The starting design was a 120-residue nanobody modelled against a bacterial diaminopimelate epimerase, with its three CDR loops lying across several target strands and the neighbouring loops.

Target: KITVLDPSPFYCSVDMGVPDDSPEKIKAAQSYPIKNQEIEINGEKVTITSLFLGTIHTVVFVENAREEVWKKRGELICHHPLFKEKTNVNFVEVVNEQELTVRTYERGVGWTLACGTGCCASYAVAKETGKISADQVVVHLEQGDLMISGEDTIQMAGPA

Starting nanobody: EVQLVESGGGLVQAGGSLRLSCAASGFTVRTSFMYWYRQAPGKEREWVAAIDFSGDTKYADSVKGRFTISRDNSKNTVYLQMNSLKPEDTAVYYCNVVLFGKDGLEEHYWGQGTQVTVSS

Computed backbone of the complex, before any changes:
């Protein structure tokens, strides 16, 4: 959904909706939300948070989102038994209070260059878990940048 | 509280230059879409220039090649460098930002404006 309420010449804004962490919505194999939860993949522990925003998203905070290792770890998390219907996996680097870098493994697709709902989910989780406090954040993707904002509902804006 | 304060206007002869500043508070310029508009007497407010969060800039046809929008994120300030000024550039210049409220609705904020007068 794209909303253009007062089109200055250079952006479009899209209402991406309200995040939902219910286990039923994310098809989790547990009865409570996945929040700062430790799971094990190939003998290594990783901390994840999951929510539904357009689709099922899982967020992992990392020191450097651009590392090649995340491609394989994304695949492993995506197929983890905790997710009955798999999950998109977003590796999120907190650059500073106003900027995130996000790289995503998409279920059914694999490693991708851009995932708009993944950026929004990453922002929502970063706010919920206290990693950022800003209400408006730039998210750096491999293919370009998006501005994400909102509290009640998540807005995604970019160049038109 | 969101505030935009323009400065740097004044009287200048045709062919001269001025640099306008827009000091912002209550939000971060780095992550925002920032705009300059102007309004000449008896005319409607018109868009002049824009800079987005990625640093991309755009200009109205009437000012291309003469005006440059820029920003200094460390000072939370946006600038408009105006060169080769013409009497037709005479106007009150306004800084503008679009932000999103808690309900997701767009909110426009404007400064008080700064007068630019270009004499022939």
């Amino acid at each position: 959904k794209i909303t253009v309420l007062d089109p200055s010449p250079f952006y479009c804004s899209v209402d991406m909706g309200v995040p939902d962490d219910s286990p039923e919505k994310i098809k989790a194999a547990q009865s409570y939300p996945i929040k700062n939860q430790e799971i094990e993949i190939n003998g290594e522990k990783v901390t994840i948070t999951s929510l539904f925003l357009g689709t099922i998203h899982t967020v992992v905070f990392v020191e450097n989102a651009r590392e090649e290792v995340w491609k394989k770890r994304g695949e492993l998390i995506c197929h983890h038994p905790l997710f009955k219907e798999k999950t998109n996996v977003n590796f999120v680097e907190v650059v500073n209070e106003q900027e995130l870098t996000v790289r995503t493994y998409e279920r059914g697709v694999g490693w991708t260059l851009a995932c708009g709902t993944g950026c929004c989910a990453s922002y929502a989780v970063a706010k919920e878990t206290g990693k950022i406090s800003a209400d408006q954040v730039v998210v750096h993707l491999e293919q370009g940048d998006l501005m994400i904002s909102g509290e009640d509902t998540i807005q995604m804006a970019g160049p038109a | 509280e969101v505030q935009l304060v323009e400065s740097g206007g004044g009287l200048v002869q045709a062919g001269g230059s001025l640099r306008l500043s827009c000091a912002a508070s209550g939000f971060t310029v780095r992550t925002s879409f920032m705009y300059w508009y102007r309004q000449a007497p008896g005319k409607e407010r018109e868009w002049v220039a824009a800079i987005d969060f990625s640093g991309d800039t755009k200009y109205a046809d009437s000012v291309k090649g003469r005006f440059t929008i820029s920003r200094d994120n460390s000072k939370n300030t946006v600038y408009l460098q105006m060169n080769s000024l013409k009497p037709e550039d005479t106007a009150v210049y306004y800084c503008n930002v679009v932000l999103f409220g808690k309900d997701g609705l767009e909110e426009h904020y404007w400064g008080q404006g700064t007068q630019v007068t270009v004499s022939s």

Numbering runs sequentially along each chain, without an antibody scheme. All structures, and all judgements of whether binding rose, fell or held, were computed rather than measured.

In CDR1, R30 formed a salt bridge with target E99, and T31 lay against target Q98 and V138. F53 of CDR2 and F100 of CDR3 both rested on target M147, while binder W47, A50 and K58 gathered around target F10. Each trial mutated the best design so far, called the template.

Trial 1 introduced R30W/S54A, and the binder was predicted to bind less avidly than the template. Tryptophan could not replace the salt bridge from R30 to target E99, and alanine removed a hydroxyl near target D145. No reliable pose emerged, so the cause remained uncertain.

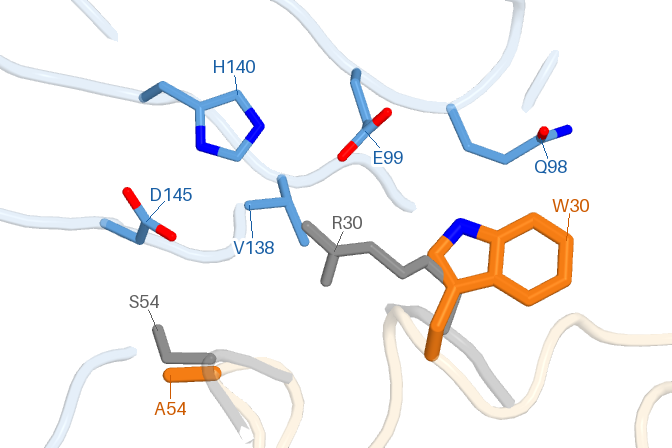
R30W/S54A near target Q98, E99, V138, H140 and D145, with old side chains gray, new ones orange and target residues blue. Here and below, any dashes link polar atoms that lie close in one sampled model; only those that persist from model to model count as bonds in the text.

Trial 2 made A50V/G104K, and the modelled complex was less tight than the template's. A50 had sat against target F10, and G104 had grazed target T153 and Q155. Either larger side chain may have crowded its site, but the variant could not be placed with confidence.

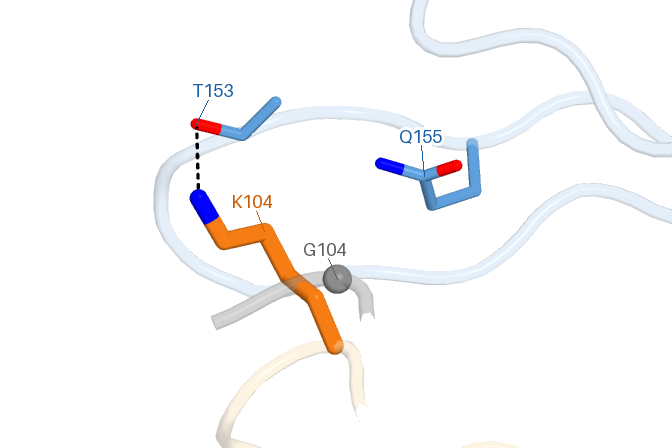
G104K beside target T153 and Q155.

In trial 3, with T31F/Y35F, predicted binding improved. F31 kept the backbone hydrogen bond to target Q136 and the packing on target Q98 and V138, and its broader ring also reached target E99. Position 35, shorn of its hydroxyl, moved from target S8 to F10 and Y11, aromatic partners that suit a nonpolar ring. The hydrogen bond to target Q136 from binder S32 gave way to one from the F100 backbone. Either mutation could have driven the gain, and both entered the template.

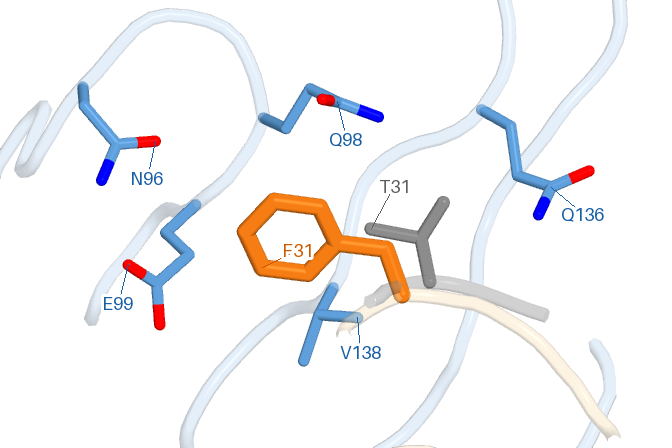
T31F among target N96, Q98, E99, Q136 and V138.

Trial 4's F33Y/K58H variant was seemingly a weaker binder in the model. Y33 touched target Y11 and M147 just as phenylalanine had. The shorter H58, however, lost the lysine's hydrogen bond to the backbone of target P9 and found no lasting partner, making it the likelier culprit.

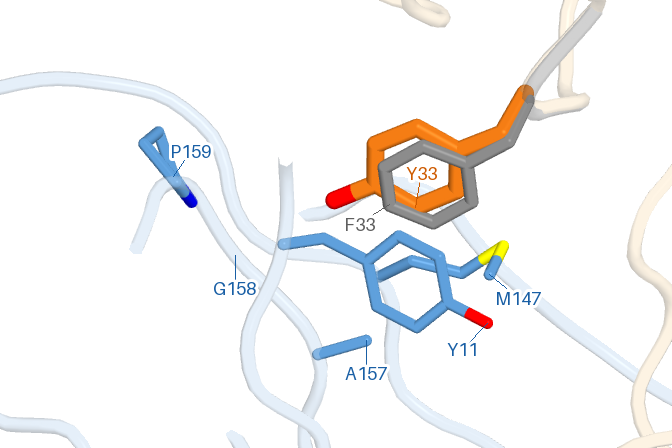
F33Y with target Y11, M147, A157, G158 and P159.

Trial 5 tested F33Y/D56T, and this binder was expected to bind more avidly than the template. Y33 now lay against target F10 and Y11, leaving M147, while T56 brushed target F10 where aspartate had made no stable contact. An uncharged residue plausibly suited that ring better. Both mutations were carried forward, and the presence of F33Y in this gain strengthened the suspicion of K58H in trial 4.

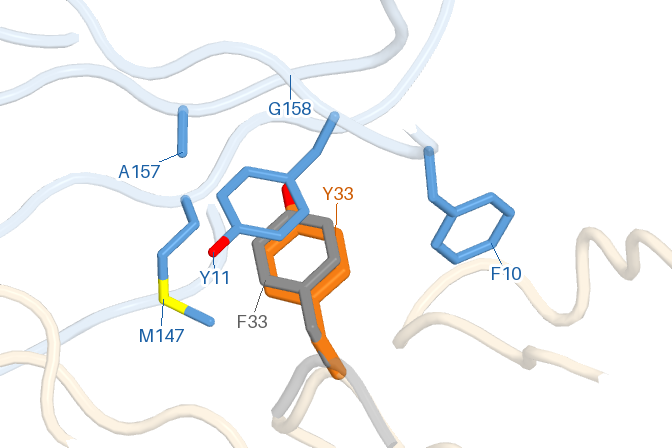
F33Y with target F10, Y11, M147, A157 and G158.

Trial 6, V98I/F100T, gave a complex predicted to be far less tight. F100 had covered target M147, S149 and A157, whereas the small threonine reached only S149, albeit with a hydrogen bond. I98 pressed more closely on target Y11, but the pose shifted and binder F35 lost its aromatic partners. A polar contact was probably poor compensation for a ring covering nonpolar surface.

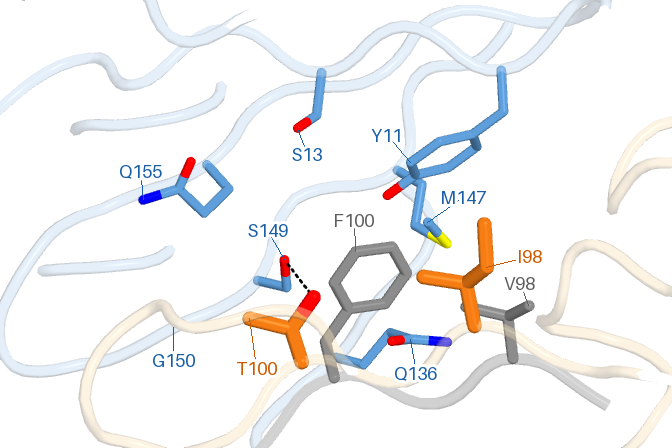
V98I/F100T near target Y11, S13, Q136, M147, S149, G150 and Q155.

With L99N/G101N in trial 7, computed binding improved. Leucine had scarcely reached target Q136, but N99 packed and hydrogen-bonded there, as one amide can with another. N101 only skimmed target D135, S149 and G150, and binder F100 added contacts with target S13 and Q155. N99 offered the clearer explanation, though it was not tested alone. The pair joined the template.

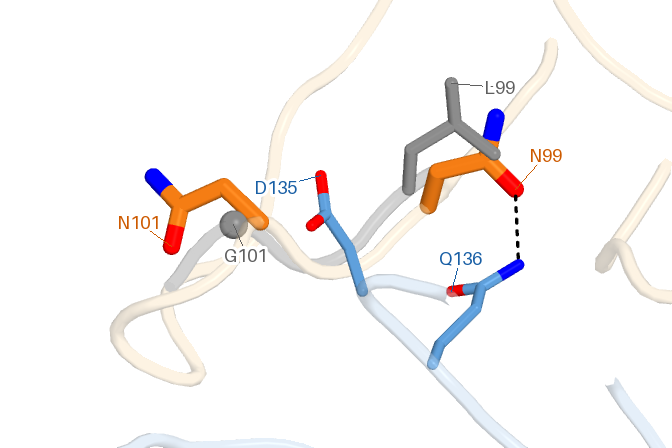
L99N/G101N beside target D135 and Q136.

Trial 8's M34I/D103S variant appeared, in the model, about equal to the template as a binder. Neither residue at position 34 engaged the target. Serine removed a negative charge near target E151 and lightly touched target G150, yet relieving that apparent repulsion brought no net benefit. The template stayed.

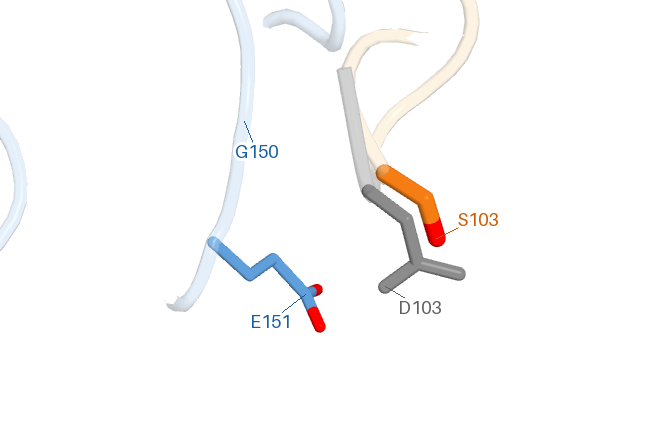
D103S beside target G150 and E151.

Trial 9 introduced D52R/F100H, and the binder was predicted to bind far less avidly. D52 had lain against target F10, and F100 across target S13, M147, Q155 and A157. No dependable pose was found. Arginine may have been too bulky, and the more polar histidine, like threonine earlier, may have been ill suited to the patch under F100.

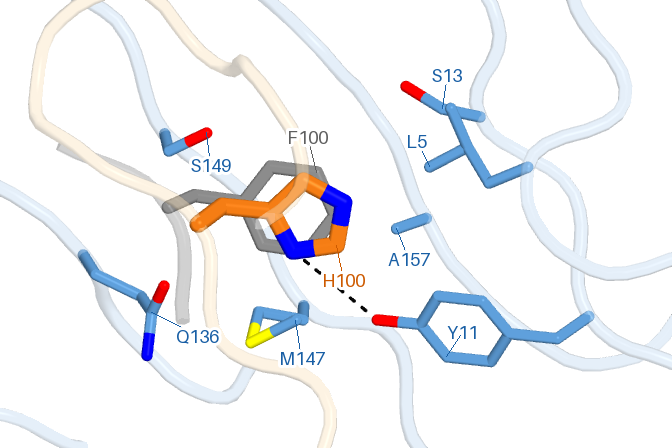
F100H with target L5, Y11, S13, Q136, M147, S149 and A157.

In trial 10, D52S/D103S yielded a less tight predicted complex. S52 still touched target F10, and S103 grazed target G150, E151 and T153, but binder S54 lost its hydrogen bond to target D145. Because D103S had been tolerated in trial 8, D52S was the likelier cause. The aspartate perhaps helped hold CDR2 in shape.

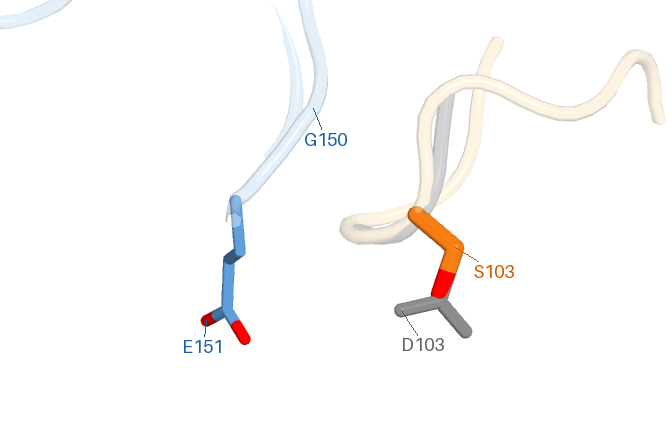
D103S near target G150 and E151.

For F31G/D52S in trial 11, predicted binding deteriorated sharply, leaving no trustworthy pose. Glycine removed the ring that had covered target Q98, E99 and V138, and may have loosened CDR1. The drop exceeded that of trial 10, which shared D52S, suggesting that F31 mattered in its own right.

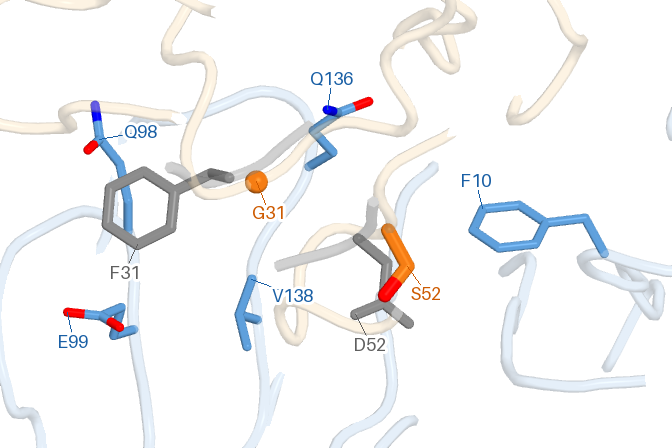
F31G/D52S with target F10, Q98, E99, Q136 and V138.

Trial 12's F35I/N99S variant was modelled as a much weaker binder. Isoleucine lacked the flat face that F35 had offered target F10 and Y11, and serine may have been too short to replace the bond from N99 to target Q136. Without a settled pose, neither idea could be checked.

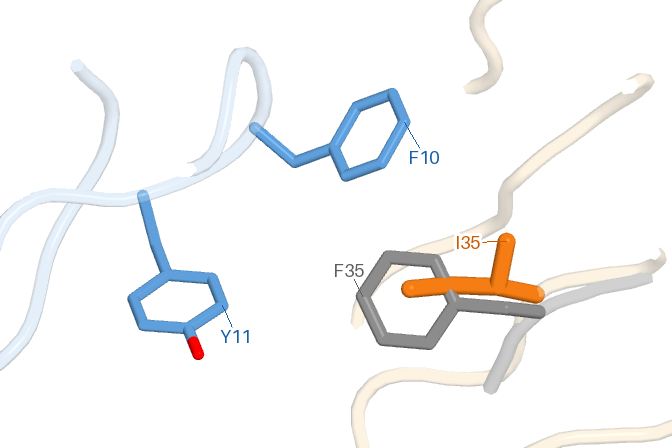
F35I beside target F10 and Y11.

Trial 13 made K58R/N99K, and the binder was expected to bind far less avidly. R58 stayed against target F10 and traded a hydrogen bond to target S8 for one to the P9 backbone. K99, however, lost the hydrogen bond to target Q136 and hardly met that residue. This again pointed to position 99, although leucine had also lacked the bond, so lysine's charge or length may have added to the cost.

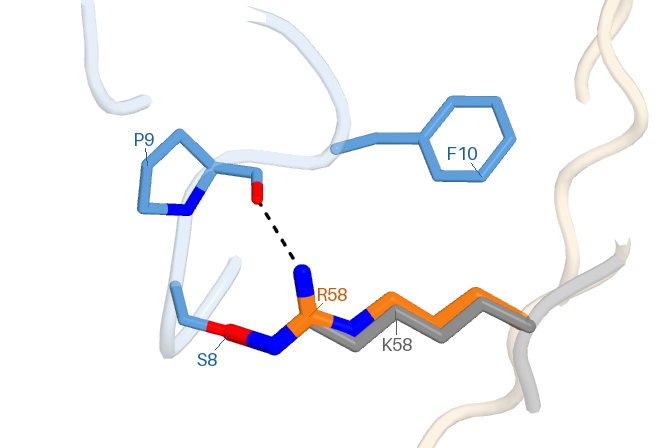
K58R near target S8, P9 and F10.

With S32G/T56N in trial 14, the computed complex was less tight. N56 brushed target F10 much as threonine had. G32 gave up a light touch on target Q136, and binder N99 lost both its packing and its hydrogen bond there. S32 may therefore have supported a neighbour's contact while making little of its own.

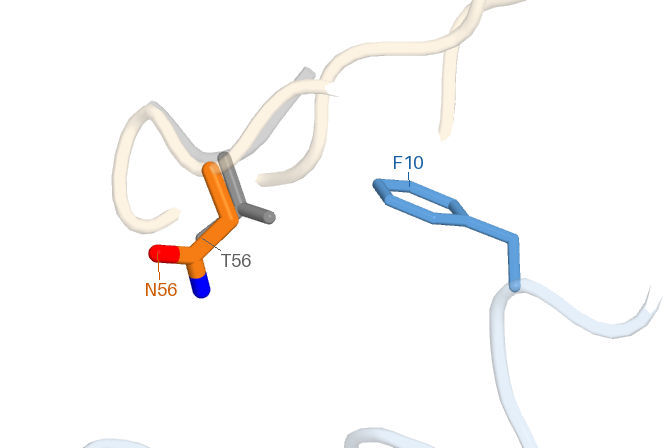
T56N beside target F10.

For R30K/T56F in trial 15, predicted binding persisted essentially unchanged. Lysine kept the positive charge but not the salt bridge to target E99, while F56 packed more fully on target F10. A loss and a gain may have cancelled, or both may have been minor. The template was kept.

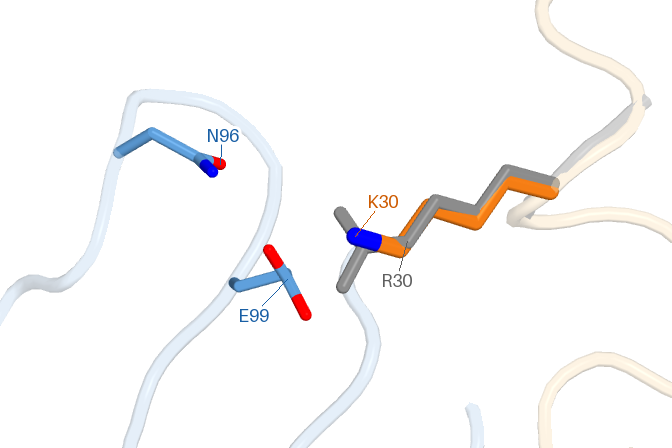
R30K near target N96 and E99.

The best design overall was the one from trial 7, carrying T31F/F33Y/Y35F/D56T/L99N/G101N. It was predicted to bind far better than the starting nanobody, and its interface was modelled with confidence.

Final nanobody: EVQLVESGGGLVQAGGSLRLSCAASGFTVRFSYMFWYRQAPGKEREWVAAIDFSGTTKYADSVKGRFTISRDNSKNTVYLQMNSLKPEDTAVYYCNVVNFNKDGLEEHYWGQGTQVTVSS

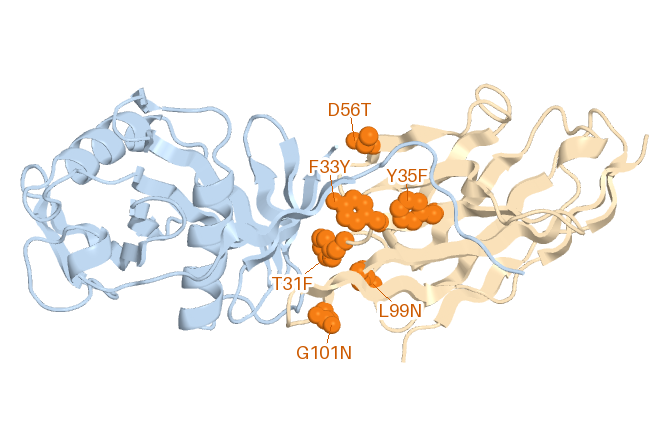
The whole final complex, with the target pale blue, the binder pale orange and side chains that differ from the start as orange spheres.

Since mutations came in pairs, the lessons for single positions remained inferences. The predictions favored aromatic side chains over the target's exposed surfaces: binder F31 on target Q98, E99 and V138, Y33 and F35 on target F10 and Y11, and F100 on target M147 and A157, with the never-mutated F53 covering M147 too. Around these they favored well-fitted polar groups, especially binder N99 against target Q136, K58 reaching the target S8–P9 loop, and S32 and D52 as probable loop supports. Binder positions 34 and 103 seemed permissive, and position 56 accepted threonine or phenylalanine, the latter tested only alongside the loss of the R30 salt bridge. The largest predicted losses came in variants that gave up the phenylalanine at binder position 31, 35 or 100, or replaced N99, and these were the changes most worth avoiding.